# Antibody mutations at a helical site on an MTH1187 family protein

An arginine projecting from a target helix was the landmark of this site. In the starting antibody Fv, light-chain loops surrounded it, with an asparagine supplying hydrogen bonds and a phenylalanine and a leucine lying alongside. The target was the MTH1187 family thiamine-binding protein from Ignisphaera aggregans. All structures and binding effects described here were computed, not measured.

Target sequence: MAIILELKVIPIGTSTTSLSSYIARVVESIARKGYSYILGPMGTVIEINTLDEVSLIVEDVVKCMREQGVDRVLIHVYIDVRFDKDMKPLDKVKSVEEKLKV

Starting design: VH: QVQLVQSGAEVKKPGSSVKVSCKASGGSFISPLSIISWVRQAPGQGLEWMGGIPSNNGTTNYAQKFQGRVTITADESTSTAYMELSSLRSEDTAVYYCARYDYRTEEEVWGQGTTVTVSS VL: DIQMTQSPSSVSTSVGDRVTITCRASQDVSYFLAWYQQKPGKAPKLLIYDAKYLQSGVPSRFSGSGSGTDFTLTISTLQPEDFATYYCQQNLNLVYTFGGGTKVDIK

The predicted pose of the binder on its target:
């Protein structure tokens, strides 16, 4: 089973900081946990292992916004689940050759 | 509850290598969204973070001080993590700890520590 | 690597006193800061995660505050079991760093 999460975070009512600084904090909260992700112009795509991680990521976003003084945030979550594919990042992560992007 | 059990104390000569194991007992140490860290403490000194391996992608990360001398690995089939430190010096005499932090529960478990003595 | 400067390095104090320990990061670490307690001969114990949240089972006399670069651990009313060494740790990225430690001793 392969699970892809697409996350769009829209801070509402921010007055001083560009959207990019708020998004950077969100990306930090994801990256620090070792997630594979792709930051795009319309959102962040994240590879996850289990569906219960969706709530954890959403809670991280909310916490991240509150710590930056954001009073209101809109969060869009799209989930793509493939039952016909068994991607297990943890099973493959010991390989040295997979470090193409770092 | 998961417990981390480390391999026993070792006495090593300068220039050699040491490999410390850290085995999860009472369950798998591989839990979604966790990290295994290795931390050392020389006698009378503070804590030094050496490196870690997150469970979800297995990409190891090392403190700059240890880059090139330390190798951290994990074997999911045996629920065991390893830390190997090469080119040992007397300054590497320390207690070496493994620790697992679970991002889902915010819980952290430490191994009992492994004393490594490097003597000439 | 992000450097953590912890102060004071030691404090002599009495049961019942208020103890304040500070930690400064060399760069902004957001709220990704933990506090640890260590007693002689034992592994460290996590007290506070994400700057201010108490670990399960940690007494409410412990509190954490701060964000960005400056963080504080406070013990409001020191108990006999609180004599120990305390460490901060930044965990913003996958390369963590401990502070130098603060030894809290009986006066």
């Amino acid at each position: 089973m392969a699970i892809i999460l697409e996350l769009k975070v829209i801070p509402i009512g921010t007055s001083t900081t560009s959207l990019s600084s708020y998004i950077a904090r969100v990306v930090e909260s994801i990256a620090r946990k070792g997630y594979s992700y792709i930051l795009g112009p319309m959102g962040t795509v994240i590879e996850i292992n289990t569906l219960d991680e969706v709530s954890l990521i959403v809670e991280d976003v909310v916490k991240c916004m509150r710590e930056q003084g954001v009073d209101r945030v809109l969060i869009h979550v799209y989930i793509d689940v493939r039952f016909d594919k068994d991607m297990k990042p943890l099973d493959k992560v010991k390989s040295v050759e997979e470090k193409l992007k770092v | 509850q998961v417990q981390l059990v480390q391999s026993g104390a070792e006495v090593k000569k300068p220039g050699s290598s040491v490999k410390v194991s850290c085995k999860a007992s009472g369950g798998s140490f591989i839990s979604p969204l966790s990290i295994i860290s290795w931390v050392r403490q020389a006698p009378g000194q503070g804590l030094e973070w050496m490196g870690g391996i997150p469970s979800n992608n297995g990409t190891t990360n090392y403190a700059q001080k240890f880059q090139g001398r330390v190798t951290i690995t994990a074997d999911e089939s045996t629920s065991t993590a390893y830390m190997e430190l090469s080119s040992l010096r007397s300054e590497d005499t320390a207690v070496y700890y493994c620790a697992r932090y679970d991002y889902r529960t915010e819980e952290e478990v430490w191994g009992q520590g492994t004393t490594v003595t490097v003597s000439s | 690597d992000i450097q953590m400067t912890q102060s004071p390095s030691s404090v002599s104090t009495s049961v019942g006193d208020r103890v304040t320990i500070t930690c400064r990061a060399s760069q902004d670490v957001s709220y990704f800061l933990a506090w640890y307690q260590q007693k002689p001969g034992k592994a460290p114990k996590l007290l506070i995660y994400d700057a201010k949240y108490l670990q399960s089972g940690v007494p409410s006399r412990f509190s954490g505050s701060g964000s960005g670069t400056d963080f504080t651990l406070t013990i409001s009313t020191l108990q006999p079991e609180d004599f120990a060494t305390y460490y901060c740790q930044q965990n913003l990225n996958l390369v963590y760093t401990f502070g130098g430690g603060t030894k809290v001793d009986i006066k």

HC and LC mark residues of the antibody's heavy and light chains, and residues without a prefix belong to the target. Numbering runs sequentially along each chain.

## 1. HC R104Y

The first mutant put tyrosine in place of HC R104, a CDR-H3 residue that formed a salt bridge with D52 and lay against L56. The mutation was predicted to diminish binding and was dropped. Tyrosine still reached L56 but could not pair with D52, so the missing positive charge was the likely cost.

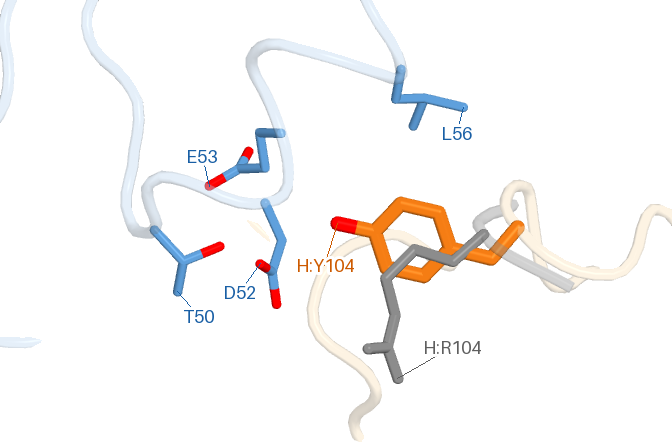
HC R104Y near T50, D52, E53 and L56, with the old side chain gray, the new one orange and target residues blue. The close-ups each come from a single predicted structure, whose polar contacts are dashed; the discussion ignores those that don't recur across predictions.

## 2. HC T59S

HC T59 in CDR-H2, which had no lasting contact with the target, became serine. Predicted binding was essentially unchanged, and the starting design stayed. Serine made no stable contact either, suggesting that the lost methyl group mattered little.

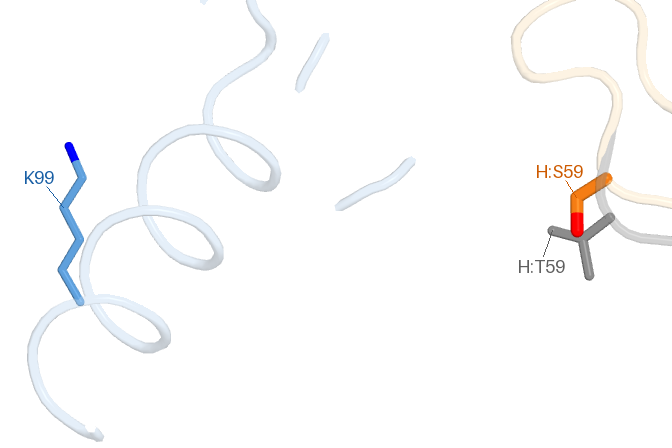
HC T59S, shown with target K99.

## 3. LC F32Y

In CDR-L1, LC F32 rested against the helical residues S29 and R32, and mutation to tyrosine added a hydroxyl to its ring. This mutant ranked higher and became the best design so far. The ring stayed on R32 but no longer touched S29. A hydroxyl may suit such polar surroundings, though no new contact explained the gain.

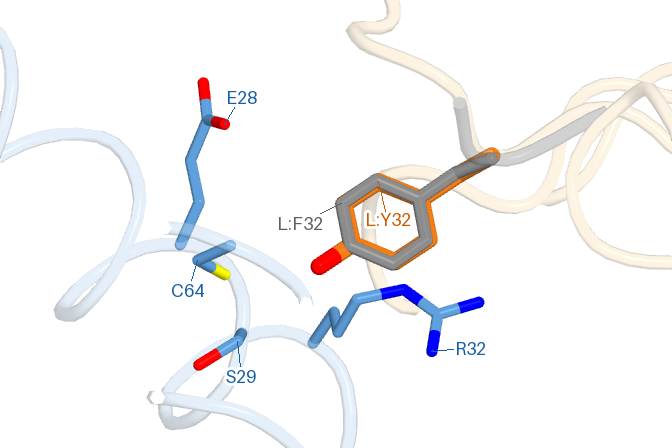
LC F32Y beside target E28, S29, R32 and C64.

## 4. HC T59K

Lysine brought length and positive charge to HC T59, which had stood clear of the target. The mutant ranked about level with the best design so far and was not kept. Lysine found no steady partner, and HC L33 lost touch with L56. Together with the serine result, this suggested a position outside the working interface.

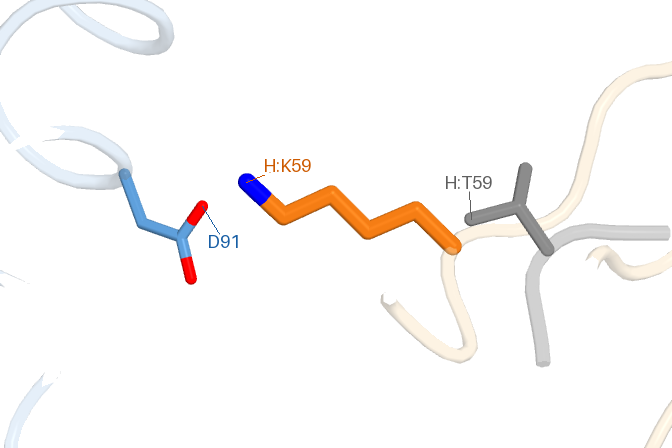
HC T59K, shown with target D91.

## 5. HC L33N and LC L94Y

Two leucines changed together: HC L33 in CDR-H1, which touched Y35, E53 and L56, and LC L94 in CDR-L3, which touched R32 and G34. Predicted binding was reduced, so both leucines stayed. HC N33 hydrogen-bonded to Y35 and kept L56, while LC Y94 met A31 instead of R32 and G34. Poorer nonpolar packing at either position could have been responsible.

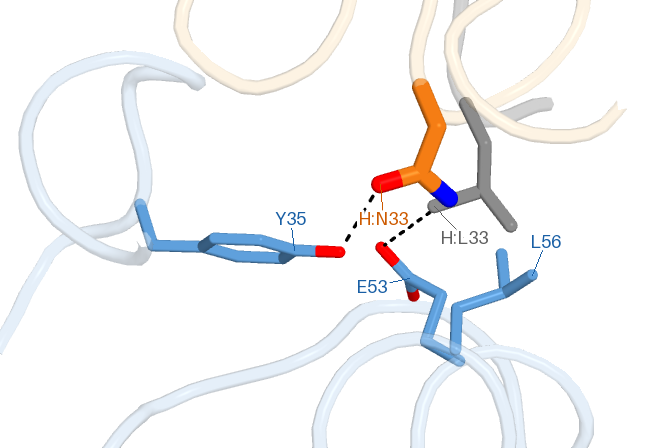
HC L33N among target Y35, E53 and L56.

## 6. HC L33I and LC Y31I

Isoleucine replaced both HC L33, against Y35, E53 and L56, and LC Y31 in CDR-L1, against K63 and E67. The ranking hardly moved, and neither mutation was adopted. HC I33 kept only L56 and LC I31 only E67, while LC L94 lost R32. New hydrogen bonds from HC R104 to S55 and the D52 backbone may have offset the thinner packing.

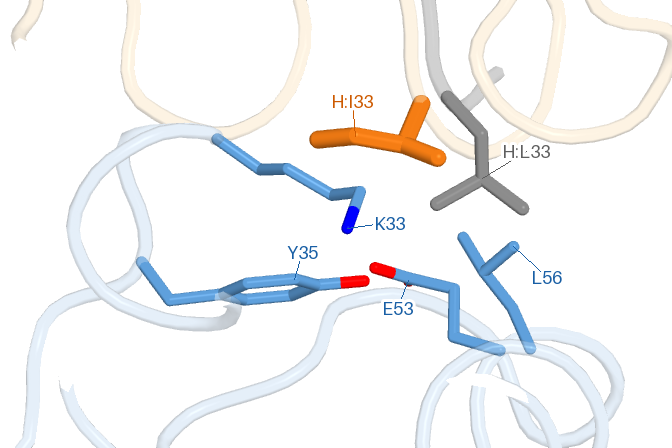
HC L33I with target K33, Y35, E53 and L56.

## 7. LC Y31R

LC Y31, lying along K63 and E67, was next changed to arginine. Predicted binding stayed about the same, and tyrosine was retained. Arginine preserved both contacts and added salt bridges to D60 and E67. However, the antibody shifted on the target, losing contacts that included HC L33 with L56 and the packing of LC D50 against K63. These losses may have cancelled the benefit of the new charge pairs.

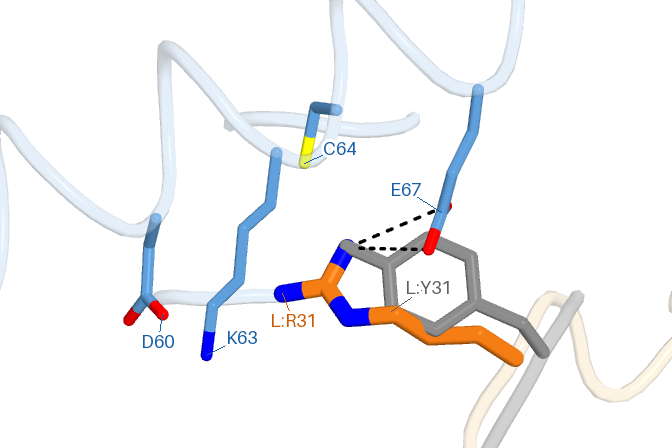
LC Y31R facing target D60, K63, C64 and E67.

## 8. HC P54Y

HC P54 in CDR-H2 only grazed K33 and G34 before its mutation to tyrosine. The mutant ranked about the same and was set aside. The ring lay against R32, K33 and G34, and the residue hydrogen-bonded to the R32 backbone. Nearby HC N56 lost its hydrogen bonds to K33 and N49, so the loop seemed to have traded one hold for another.

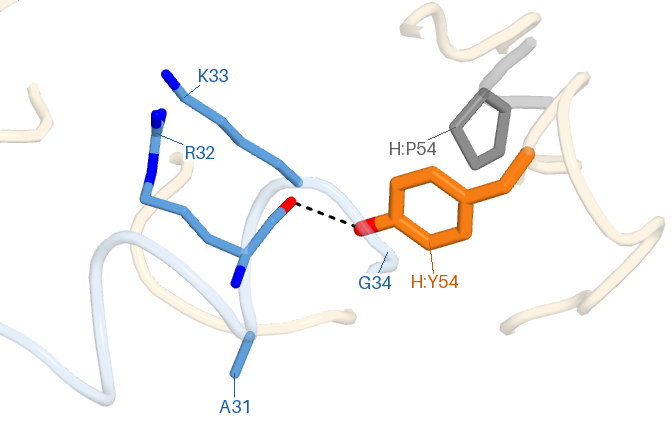
HC P54Y alongside target A31, R32, K33 and G34.

## 9. LC L94S

Small, polar serine took the place of LC L94, which covered R32 and G34 where the target helix gave way to a loop. This was predicted to diminish binding, and leucine remained. Serine had no persistent target contact. Since tyrosine had also failed to hold R32 and G34, a medium-sized aliphatic side chain probably fitted this spot better.

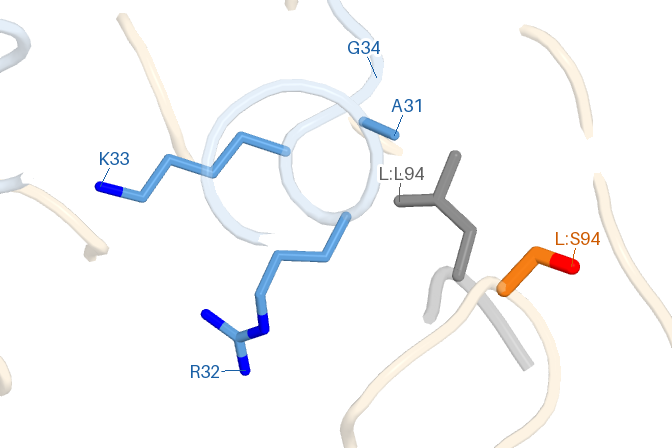
LC L94S near target A31, R32, K33 and G34.

## 10. HC N56Y and LC D28A

Tyrosine replaced HC N56 in CDR-H2, which hydrogen-bonded to the K33 backbone and, through its own backbone, to N49. Alanine replaced LC D28 in CDR-L1, the salt-bridge partner of R25. The mutant ranked far lower and was discarded.

HC Y56 kept both hydrogen bonds and added packing against K33, Y35 and E53. LC A28 lost hold of the target, and the bridge between HC R104 and D52 also disappeared. The broken charge pairs were a plausible cause, although the two mutations' effects could not be separated.

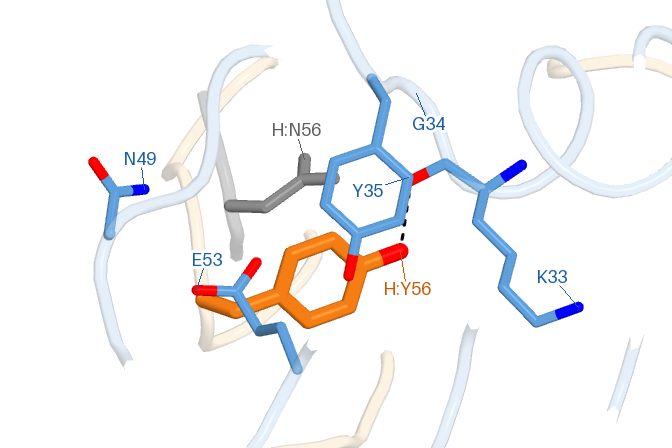
HC N56Y with target K33, G34, Y35, N49 and E53.

## 11. HC N57F and LC Y53L

HC N57 in CDR-H2, hydrogen-bonded to the G34 backbone, became phenylalanine. LC Y53 in CDR-L2, which leaned on K63 and hydrogen-bonded to E67, became leucine. Predicted binding was reduced, and the pair was dropped. HC F57 settled against G34 and Y35, while LC L53 scarcely reached K63. Neither new side chain could form hydrogen bonds, and the added packing apparently did not compensate.

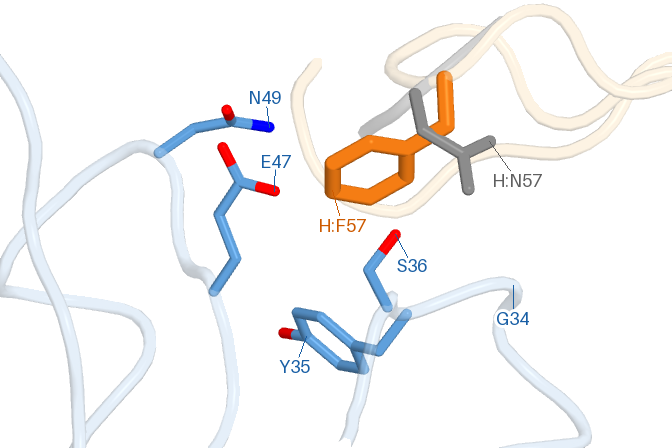
HC N57F near target G34, Y35, S36, E47 and N49.

## 12. LC S30F

LC S30 in CDR-L1, whose only contact was R25, was enlarged to phenylalanine. Predicted binding was improved, making this the best design so far. The ring kept R25 and extended to C64, E67 and Q68 on another helix. It probably helped by covering the cysteine and the nonpolar stems of the surrounding side chains, a surface too wide for serine.

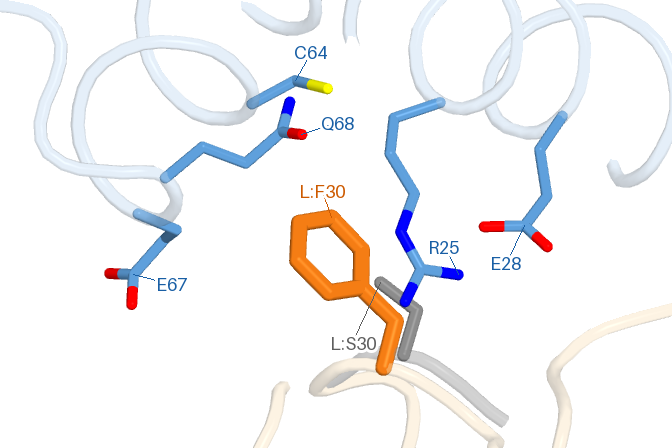
LC S30F among target R25, E28, C64, E67 and Q68.

## 13. LC D28N

LC D28, paired with R25, became asparagine, which has a similar shape but no charge. Predicted binding was sharply reduced, so aspartate stayed. Asparagine made no stable contact, and LC F30 left C64, E67 and Q68 while gaining E28. This single mutation suggested that the salt bridge both attracted the target and held CDR-L1 in position for its other contacts.

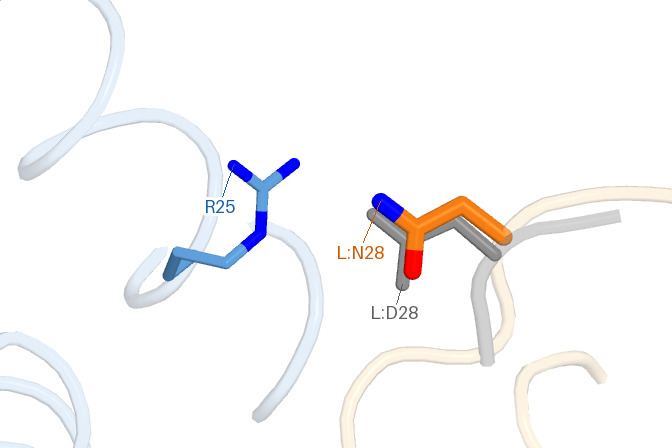
LC D28N opposite target R25.

## 14. HC P32S and LC L92I

Serine replaced HC P32 in CDR-H1, which just brushed T50 and E53. Isoleucine replaced LC L92 in CDR-L3, which touched E28 and hydrogen-bonded through its backbone to R32. Together they were predicted to boost binding, and both were carried forward.

HC S32 had no steady contact, and LC I92 kept E28 without the backbone bond. Elsewhere, HC R104 gained a hydrogen bond to T50. A small loop adjustment may have helped, but the local contacts did not explain the gain, and neither mutation could be credited alone.

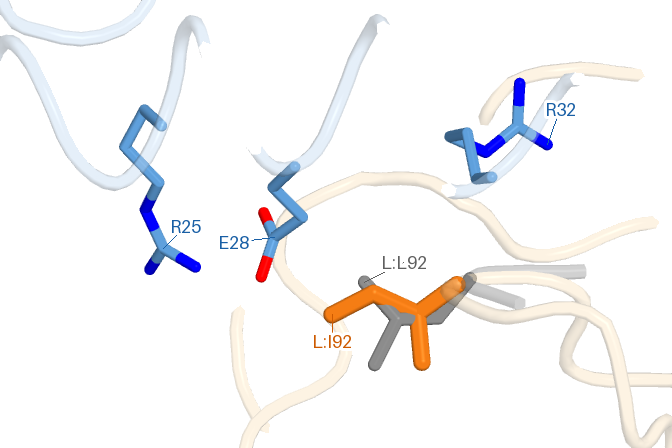
LC L92I beside target R25, E28 and R32.

## 15. LC F30N and LC Y32H

LC F30, spanning R25, C64, E67 and Q68, became asparagine, while LC Y32, against E28 and R32, became histidine. This mutant ranked lower and was not kept. LC N30 touched R25 and hydrogen-bonded to E28, and LC H32 both packed against and hydrogen-bonded to R32. These polar contacts, which compete with water, seemed a poor exchange for the broader packing of the larger rings.

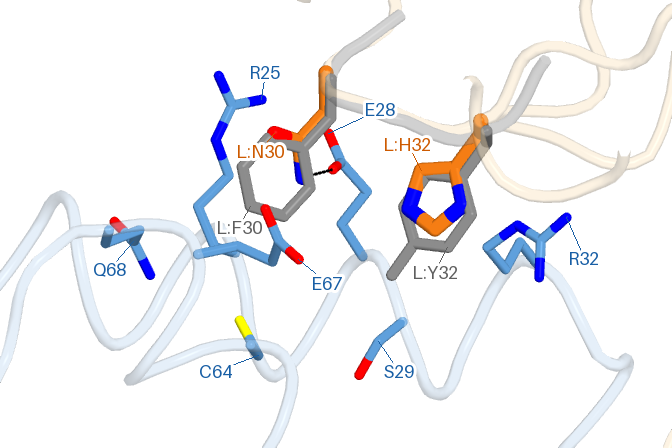
LC F30N and LC Y32H with target R25, E28, S29, R32, C64, E67 and Q68.

## 16. LC D28W and LC F30W

Tryptophan replaced both LC D28, the partner of R25, and LC F30, which lay across R25, C64, E67 and Q68. The pair was predicted to diminish binding greatly and was rejected. LC W28 found no lasting contact. LC W30 kept R25 and hydrogen-bonded to E28 but left the other helix. The pattern resembled LC D28N, so the missing charge might have sufficed, leaving the effect of LC F30W itself uncertain.

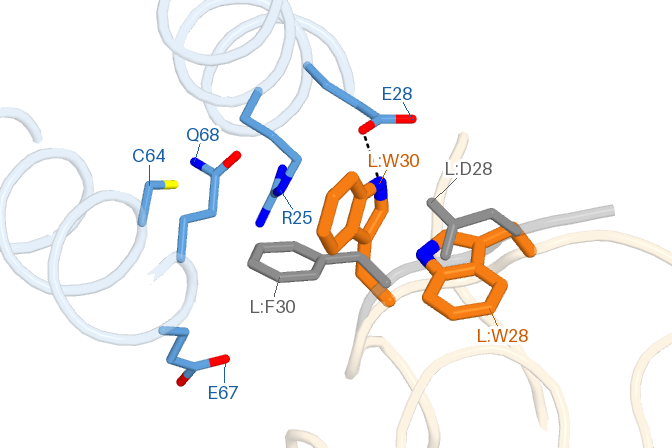
LC D28W and LC F30W near target R25, E28, C64, E67 and Q68.

## 17. HC N56K and HC Y103W

HC N56, which hydrogen-bonded to the K33 backbone and touched G34, became lysine. HC Y103 in CDR-H3, resting on K33, became tryptophan. Predicted binding was effectively unchanged, and neither was adopted. HC K56 gave up the K33 bond but touched G34 and Y35, hydrogen-bonded to N49 and formed a salt bridge with E53. HC W103 stayed on K33, while LC L94 lost G34. Gains and losses appeared to balance.

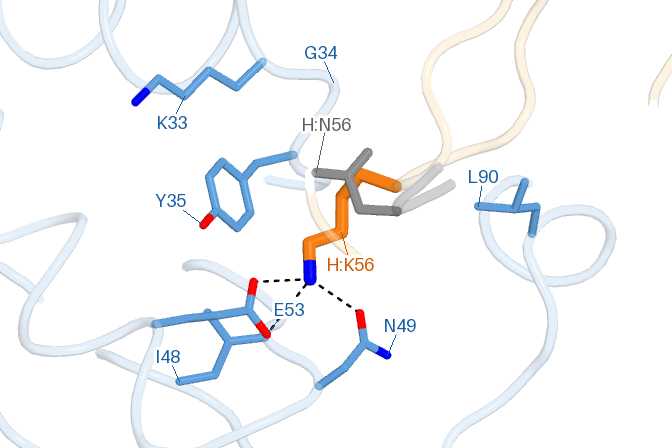
HC N56K with nearby target residues, including K33, G34, Y35, N49 and E53.

## The final design and what the target favored

The best design overall was mutant 14, carrying HC P32S, LC S30F, LC F32Y and LC L92I. It ranked far higher than the start, and its interface was predicted with confidence.

Final design: VH: QVQLVQSGAEVKKPGSSVKVSCKASGGSFISSLSIISWVRQAPGQGLEWMGGIPSNNGTTNYAQKFQGRVTITADESTSTAYMELSSLRSEDTAVYYCARYDYRTEEEVWGQGTTVTVSS VL: DIQMTQSPSSVSTSVGDRVTITCRASQDVFYYLAWYQQKPGKAPKLLIYDAKYLQSGVPSRFSGSGSGTDFTLTISTLQPEDFATYYCQQNINLVYTFGGGTKVDIK

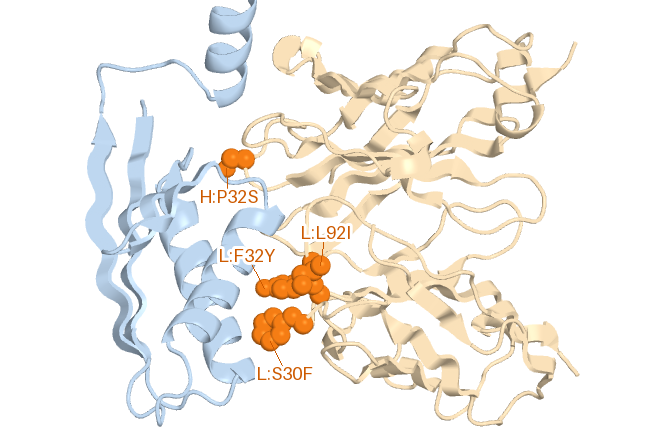
The final complex, with the target pale blue, the antibody pale orange and side chains that differ from the start as orange spheres.

The predictions favored complementary charges, above all aspartate at LC 28 for R25, along with arginine at HC 104 for D52. They also favored phenylalanine at LC 30 to span the helices, tyrosine at LC 32 against R32, and leucine at LC 94 over R32 and G34. HC S32 and LC I92 were supported only as a pair. The salt bridges of LC D50 with K63 and LC K52 with E67, and the hydrogen bonds from LC N91 to R32, also carried the modelled interface, though these residues were never mutated.

HC 59 was indifferent to the substitutions tried, and extra contacts at LC 31 or HC 54 brought no predicted gain when others were lost. The changes to avoid were removing the charge at LC 28 or HC 104 and shrinking LC 94 to serine. With less certainty, because the mutations came in pairs, the predictions also disfavored smaller polar residues at LC 30 and LC 32, and nonpolar replacements for HC N57 and LC Y53.